# A nanobody against the helical face of a Collinsella HPr protein

The surface covered by this nanobody, on an HPr domain-containing protein from Collinsella, is formed mainly by helices. They present alanine, leucine and methionine side chains, bordered by polar and charged residues. All structures described here are computed, and every effect on binding is a prediction drawn from those structures rather than a measurement.

The target sequence is: MIKFQHLIEAEEGLHARPVADVAYTLNKCSSDVQITFNGKTASGRDLMEMLGLNANKGDLIDVLIVGGNEEETKEALLKVLP

The starting nanobody is: DVQLVESGGGLVQAGGSLGLSCAASGTIFNLFGMGWYRQAPGKQREMVATSYPRGIINYADSAKGRFTISRDNAKNTVYLQMNSLKPEDTAVYYCNYIQLNARLRLTEYWGQGTQVTVSS

This is the structural model for those sequences.
């Protein structure tokens, strides 16, 4: 499994566009991805759970990648995370 | 196509209140989200408040406790009640309307913007 933290740098935060891009990207990957912020956990494939995290610019999110091609999933995810 | 019309902007003293509204008209399908963004001179546009299905509402830290977003789905209208206004809230406020298709692709519509000016 792969674990890392990601700093939200986008001024608009983890809003609908990057959340949709993450879900679209993960639908092409074999890994399970969970994102945790402020005690809430979301599946990266679930737009509503991801939006419910309410992560904004300057917030650190915790990313967990399990199974499949984990390194490939991490590389793809880093291209769409805000 | 969807058209968005904002109203409610204007000049107000610091500490005052304003209510914004944004009515969506036209061909409205697959409504996913509605929201308010703002852009001050020389700055990037930032999120203020967004409303999504299942009661998910996000606020910028600068808006929490002072601003309230609400929506009337029957009228395809989103509102922003702004209380305890500060000079730093001065900006053009834009309405945002989001449609999401089955392939998880967004179509976004933006209003023309309404000026909010808060004097000290």
């Amino acid at each position: 499994m792969i674990k890392f933290q990601h700093l939200i740098e986008a001024e608009e935060g983890l809003h609908a566009r990057p959340v949709a891009d993450v879900a679209y990207t993960l639908n092409k990957c074999s890994s399970d991805v969970q994102i945790t912020f402020n005690g809430k956990t979301a599946s990266g494939r679930d737009l509503m759970e991801m939006l419910g995290l309410n992560a904004n610019k300057g917030d650190l999110i915790d990313v967990l990648i399990v199974g499949g091609n984990e390194e490939e999933t991490k590389e793809a995810l880093l291209k769409v995370l805000p | 196509d969807v058209q968005l019309v904002e109203s409610g902007g204007g000049l107000v003293q610091a500490g005052g209140s304003l209510g914004l509204s944004c009515a969506a008209s036209g061909t409205i399908f697959n409504l996913f989200g509605m929201g308010w963004y703002r852009q001050a001179p020389g700055k990037q546009r930032e999120m203020v408040a967004t409303s999504y299905p299942r009661g998910i509402i996000n606020y910028a830290d600068s808006a929490k406790g002072r601003f309230t977003i609400s929506r009337d789905n029957a009228k395809n209208t989103v509102y922003l009640q702004m209380n305890s206004l500060k000079p730093e809230d001065t900006a053009v406020y834009y309405c945002n309307y989001i449609q999401l298709n089955a392939r998880l692709r967004l179509t976004e519509y933006w209003g023309q913007g309404t000026q909010v000016t808060v004097s000290s």

Residues are numbered sequentially along each chain, not by an antibody convention. In the starting model, binder Phe32 of CDR1 and Tyr52, Pro53, Arg54 and Ile56 of CDR2 gather around target Met48 and Leu51. CDR3 covers target Ala16, Arg17, Ala23, Tyr24 and Leu47. Each mutant of the binder is made from, and compared with, the current lead, meaning the best design up to that point.

## The CDR2 and CDR3 contacts

With valine in place of Leu106 and aspartate in place of Thr107, binding is predicted to be compromised. Binder Leu106 rests against target Ala16 and Arg17, whereas its neighbour Thr107 has no stable partner. The mutant cannot be placed reliably on the target, and neither replacement can be blamed alone.

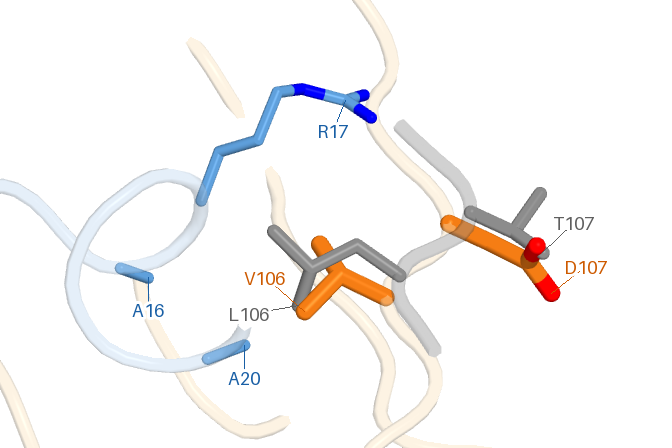
Valine in place of Leu106 and aspartate in place of Thr107, with old side chains gray, new ones orange, and target Ala16, Arg17 and Ala20 blue. In every panel, a dashed line is a polar contact in that particular model; the discussion ignores those that don't recur across predictions.

For lysine in place of Tyr52, the predicted change in binding is a decrease. The tyrosine hydrogen-bonds to the backbone of target Ala16 and lies against both that residue and target Leu51. The mutant has no well-defined position, perhaps because a flexible, charged chain substitutes poorly for a ring on this nonpolar patch.

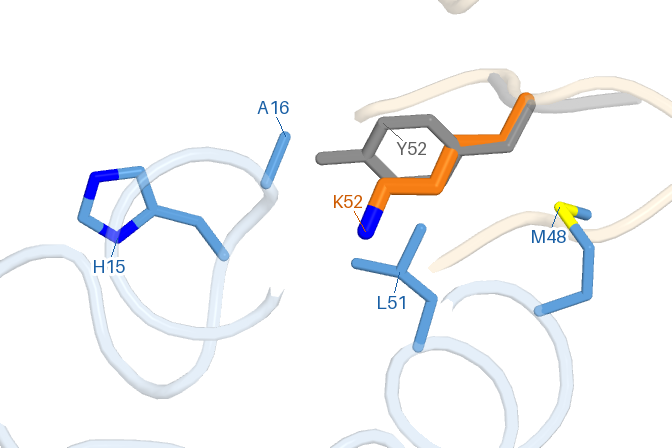
Lysine in place of Tyr52, overlaid on the earlier pose, with target His15, Ala16, Met48 and Leu51.

Glycine in place of Arg54 is expected to weaken binding. The arginine leans on target Met48, and without it the docking becomes uncertain. Glycine removes that contact surface and may also loosen CDR2.

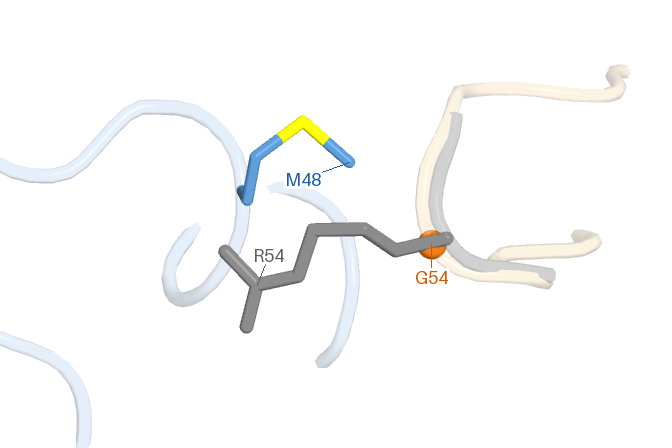
Glycine in place of Arg54, overlaid on the earlier pose, with target Met48.

As a result of arginine in place of Glu108, predicted affinity is reduced. The glutamate forms a salt bridge with target Arg17. Reversing its charge would bring positive groups together, a likely reason why no dependable arrangement emerges.

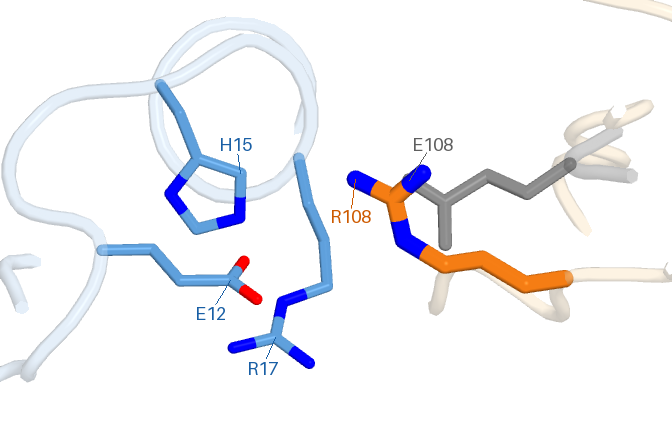
Arginine in place of Glu108, with target Glu12, His15 and Arg17.

The mutant with glycine in place of both Arg54 and Arg103 has decreased computed affinity. It gives up the packing against target Met48 and a glancing contact with target Tyr24, and its placement is unresolved. The replacement at position 54 is already unfavourable alone, so the share of position 103 cannot be read here.

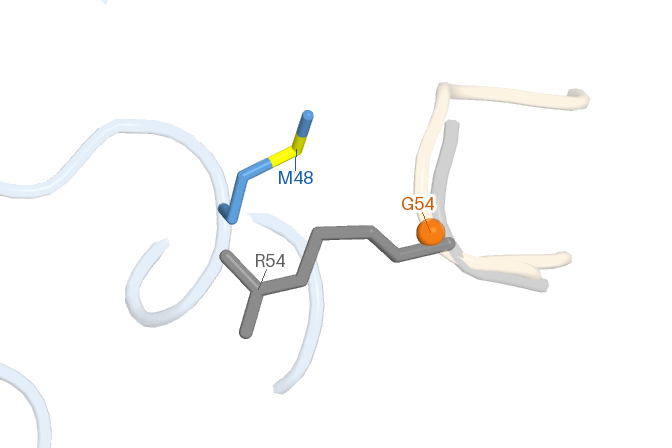
Glycine in place of Arg54, with target Met48.

## The CDR3 loop and the edges of CDR2

Modelling indicates that arginine in place of Gln99 strengthens the interface. Neither side chain keeps a steady hold on the target, so the contacts do not explain the gain. This mutant succeeds the starting design as the current lead.

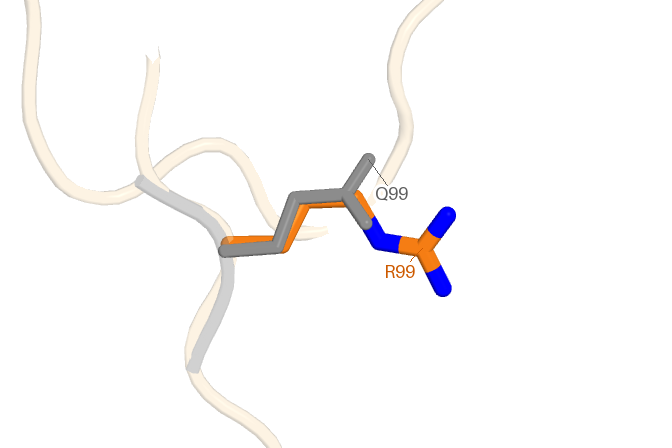
Arginine in place of Gln99, with no target residue near enough to be drawn.

With tryptophan in place of Arg54, binding would be expected to suffer severely. The arginine's contact with target Met48 gives way to a complex with no trustworthy geometry. Although methionine often pairs well with aromatic rings, the rigid indole may be too bulky for this site.

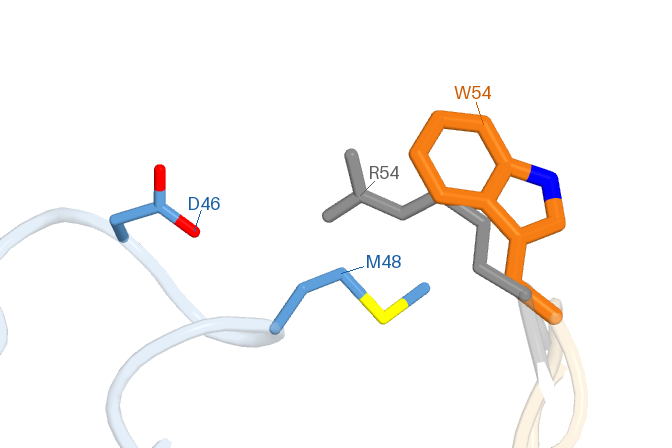
Tryptophan in place of Arg54, with target Asp46 and Met48.

The computed effect of phenylalanine in place of Leu106 is a decrease in binding. Leucine fits against target Ala16 and Arg17, while the mutant finds no convincing fit. The space beside this helix may not accommodate a ring.

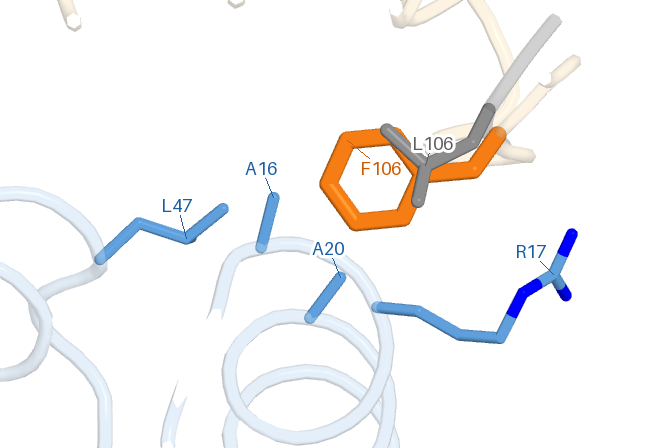
Phenylalanine in place of Leu106, with target Ala16, Arg17, Ala20 and Leu47.

Phenylalanine in place of Tyr59, together with valine in place of Leu106, is predicted to strengthen binding. In the current lead, binder Tyr59 only grazes target Asn54 and Asn56, whereas the phenylalanine makes backbone hydrogen bonds to both. The valine gives up target Ala16 but stays against target Arg17 and adds a backbone hydrogen bond to it. Binder Phe32 and Ile98 now reach target Ala16, although binder Asp61 comes near the like-charged target Asp59.

These changes suggest a resettling of the interface that cannot be credited to either replacement alone, and both are carried forward. Since valine is acceptable here, the earlier loss may have come from aspartate at binder position 107, though the backgrounds differ.

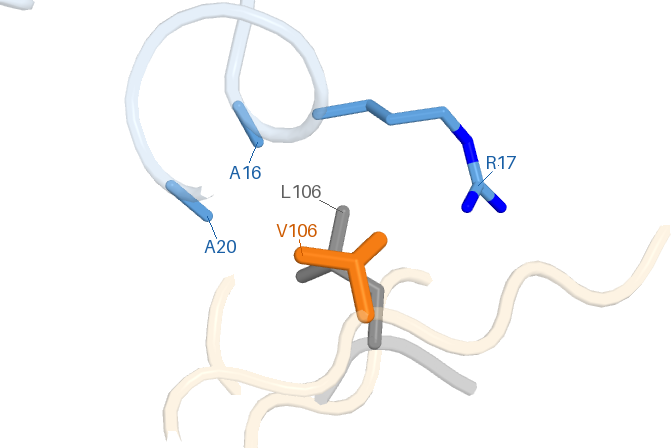
Valine in place of Leu106, with target Ala16, Arg17 and Ala20.

As a result of aspartate in place of Val106, much of the predicted affinity is lost. The valine packs and hydrogen-bonds against target Arg17, and the mutant has no assured placement. Despite the nearby positive charge, this position appears to need a nonpolar group, possibly because burying a carboxylate is costly.

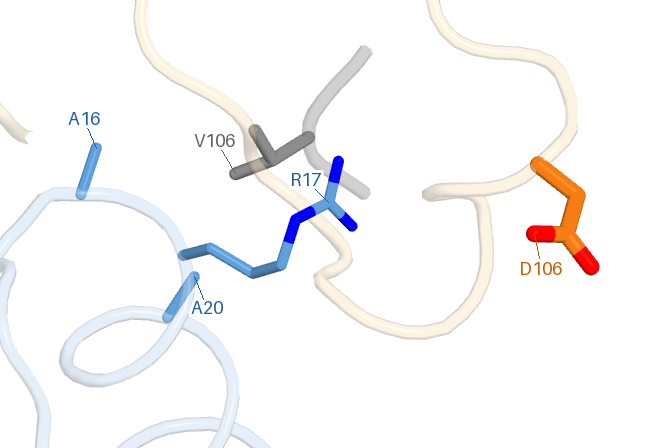
Aspartate in place of Val106, overlaid on the earlier pose, with target Ala16, Arg17 and Ala20.

## The surface around target Ala16 and Leu47

The mutant with leucine in place of Tyr52 has sharply decreased modelled affinity. Its orientation on the target is indeterminate. Leucine is nonpolar but lacks the flat ring and the hydroxyl, so hydrophobicity alone seems unable to reproduce the tyrosine's contacts with target Ala16 and Leu51.

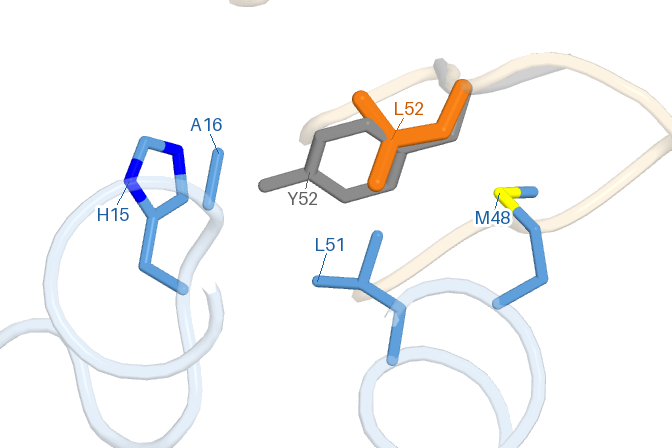
Leucine in place of Tyr52, overlaid on the earlier pose, with target His15, Ala16, Met48 and Leu51.

According to the model, arginine in place of Asn96 with tryptophan in place of Leu100 greatly weakens the interface. Binder Asn96 has no persistent target contact, while binder Leu100 sits against target Leu47. The mutant yields no reliable complex. Either larger side chain could disturb CDR3, and their effects cannot be separated.

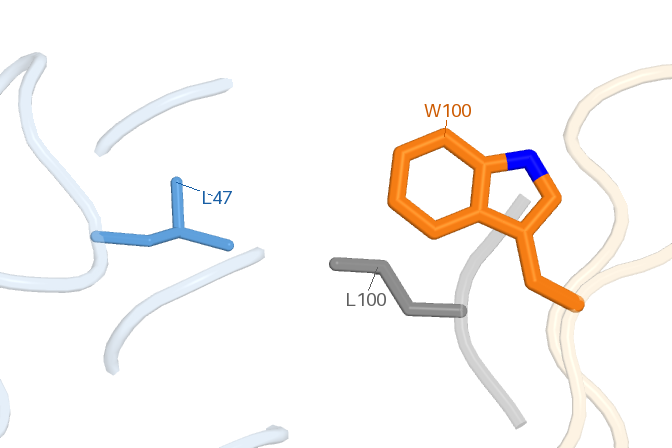
Tryptophan in place of Leu100, overlaid on the earlier pose, with target Leu47.

If histidine stood in place of Tyr52, predicted binding would be badly compromised. Again the nanobody cannot be positioned with confidence. Histidine keeps a ring, but one that is shorter and more polar, and it probably cannot both cover target Leu51 and reach the backbone of target Ala16.

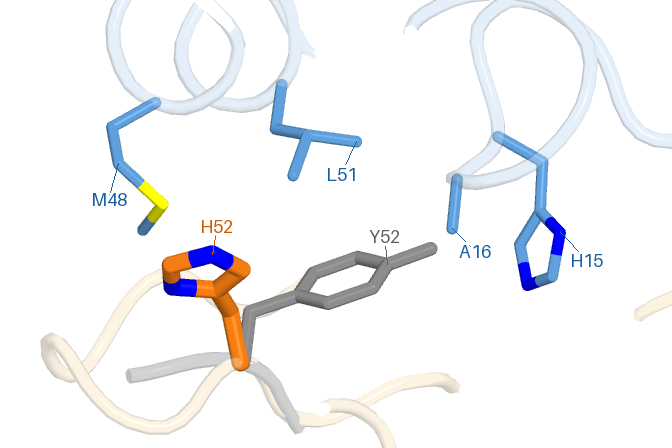
Histidine in place of Tyr52, overlaid on the earlier pose, with target His15, Ala16, Met48 and Leu51.

For methionine in place of Ile98, the computed change in binding is a large decrease. Isoleucine presses on target Ala16, whereas methionine merely brushes target His15 and Ala16. The backbone hydrogen bond from binder Val106 to target Arg17 also disappears, suggesting that the branched side chain helps to seat CDR3.

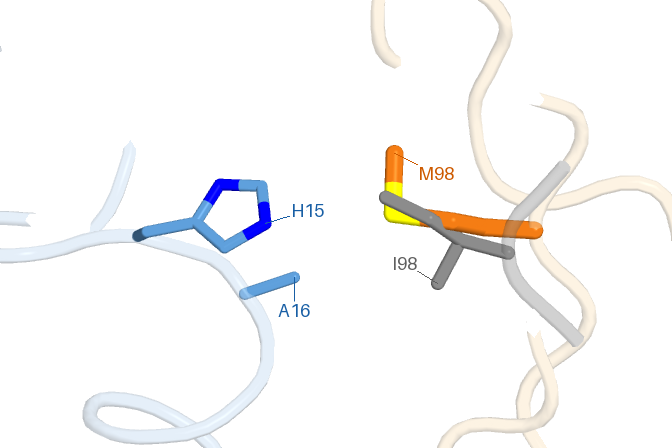
Methionine in place of Ile98, with target His15 and Ala16.

## Target Leu51, Met48 and the rim

Histidine in place of Asn58 strengthens predicted binding. It preserves the hydrogen bond to the backbone of target Leu51 and packs against that leucine instead of target Asn54. In the framework, binder Tyr37 gains a hydrogen bond and packing with target Glu12. Binder Phe59 loses its backbone hydrogen bonds to the target, but binder Asp61 is no longer close to target Asp59. The exchange appears favourable on balance, and this mutant becomes the current lead.

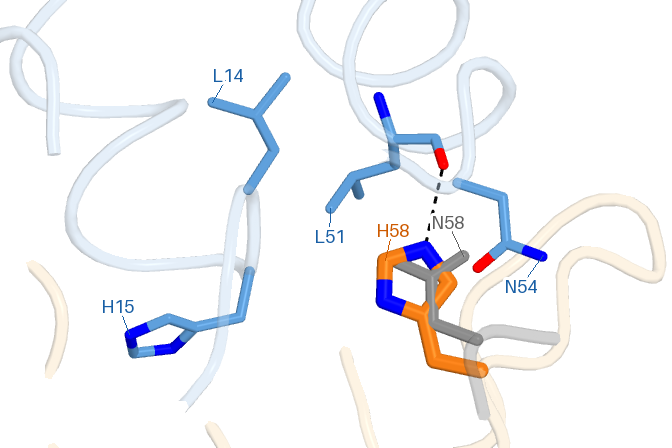
Histidine in place of Asn58, with target Leu14, His15, Leu51 and Asn54.

With lysine in place of Arg54, modelled affinity is neither appreciably gained nor lost. Lysine lies against target Met48 as arginine does, which suggests that a long, flexible, positive side chain suffices. The current lead keeps its arginine.

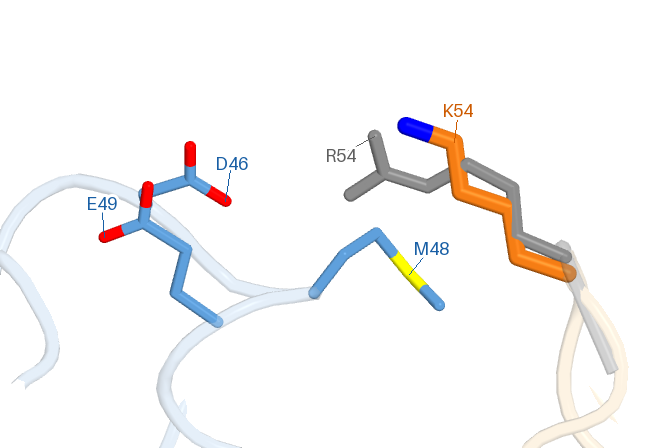
Lysine in place of Arg54, with target Asp46, Met48 and Glu49.

The mutant with leucine in place of Phe32 has decreased predicted affinity. The phenyl ring spans target Ala16, Met48 and Leu51, all of which leucine only skims. Binder Leu104 also loses its packing against target Leu47, so the ring may support the fit beyond its own contacts.

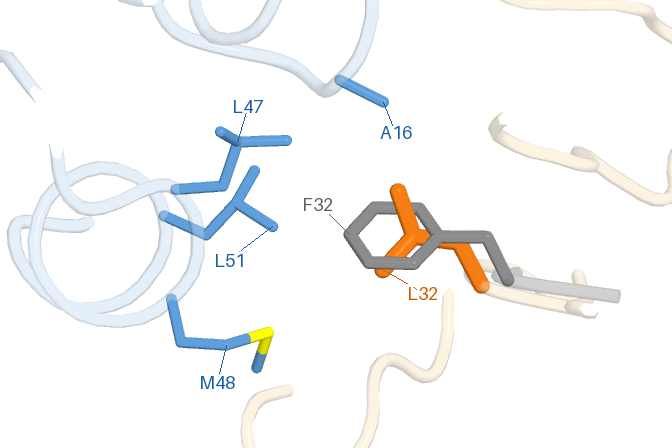
Leucine in place of Phe32, with target Ala16, Leu47, Met48 and Leu51.

The model indicates that glycine in place of Arg103 weakens the interface. Both residues make only marginal contact with target Tyr24, so the contacts leave this loss unexplained. Added flexibility in CDR3 is one possibility.

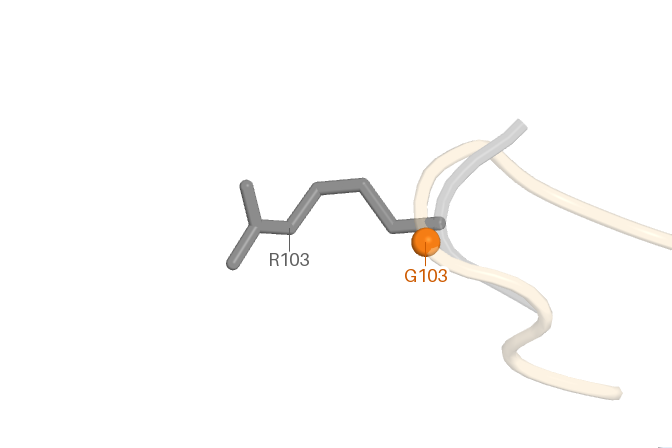
Glycine in place of Arg103, with no target residue near enough to be drawn.

## The interface as a whole

The best design carries histidine in place of Asn58, phenylalanine in place of Tyr59, arginine in place of Gln99 and valine in place of Leu106. It is predicted to bind far better than the starting nanobody, with moderate confidence in the modelled interface.

Its sequence is: DVQLVESGGGLVQAGGSLGLSCAASGTIFNLFGMGWYRQAPGKQREMVATSYPRGIIHFADSAKGRFTISRDNAKNTVYLQMNSLKPEDTAVYYCNYIRLNARLRVTEYWGQGTQVTVSS

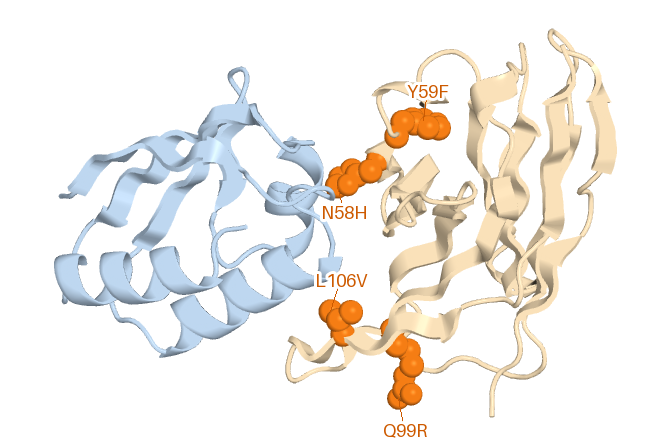
The whole final complex, with the target pale blue, the binder pale orange and the side chains that differ from the start as orange spheres.

The predictions favor a binder that closely covers target Ala16, Met48 and Leu51. On the binder, this calls for an aromatic ring at position 32, tyrosine with its hydrogen bond at 52, branched isoleucine at 98, histidine at 58, and arginine or lysine at 54. Target Arg17 is best met by a compact nonpolar residue at binder position 106 and a negative charge at 108. Binder Leu100 and Leu104 cover target Leu47, though neither is tested alone. Arginines at binder positions 99 and 103 are favored without a clear explanation in the contacts, and binder Phe59 is supported only in combination with Val106.

The same predictions argue against glycine at binder positions 54 and 103, bulky rings at 54 and 106, aspartate at 106, charge reversal at 108, and substitutes that keep only part of the shape or chemistry of binder Phe32, Tyr52 or Ile98.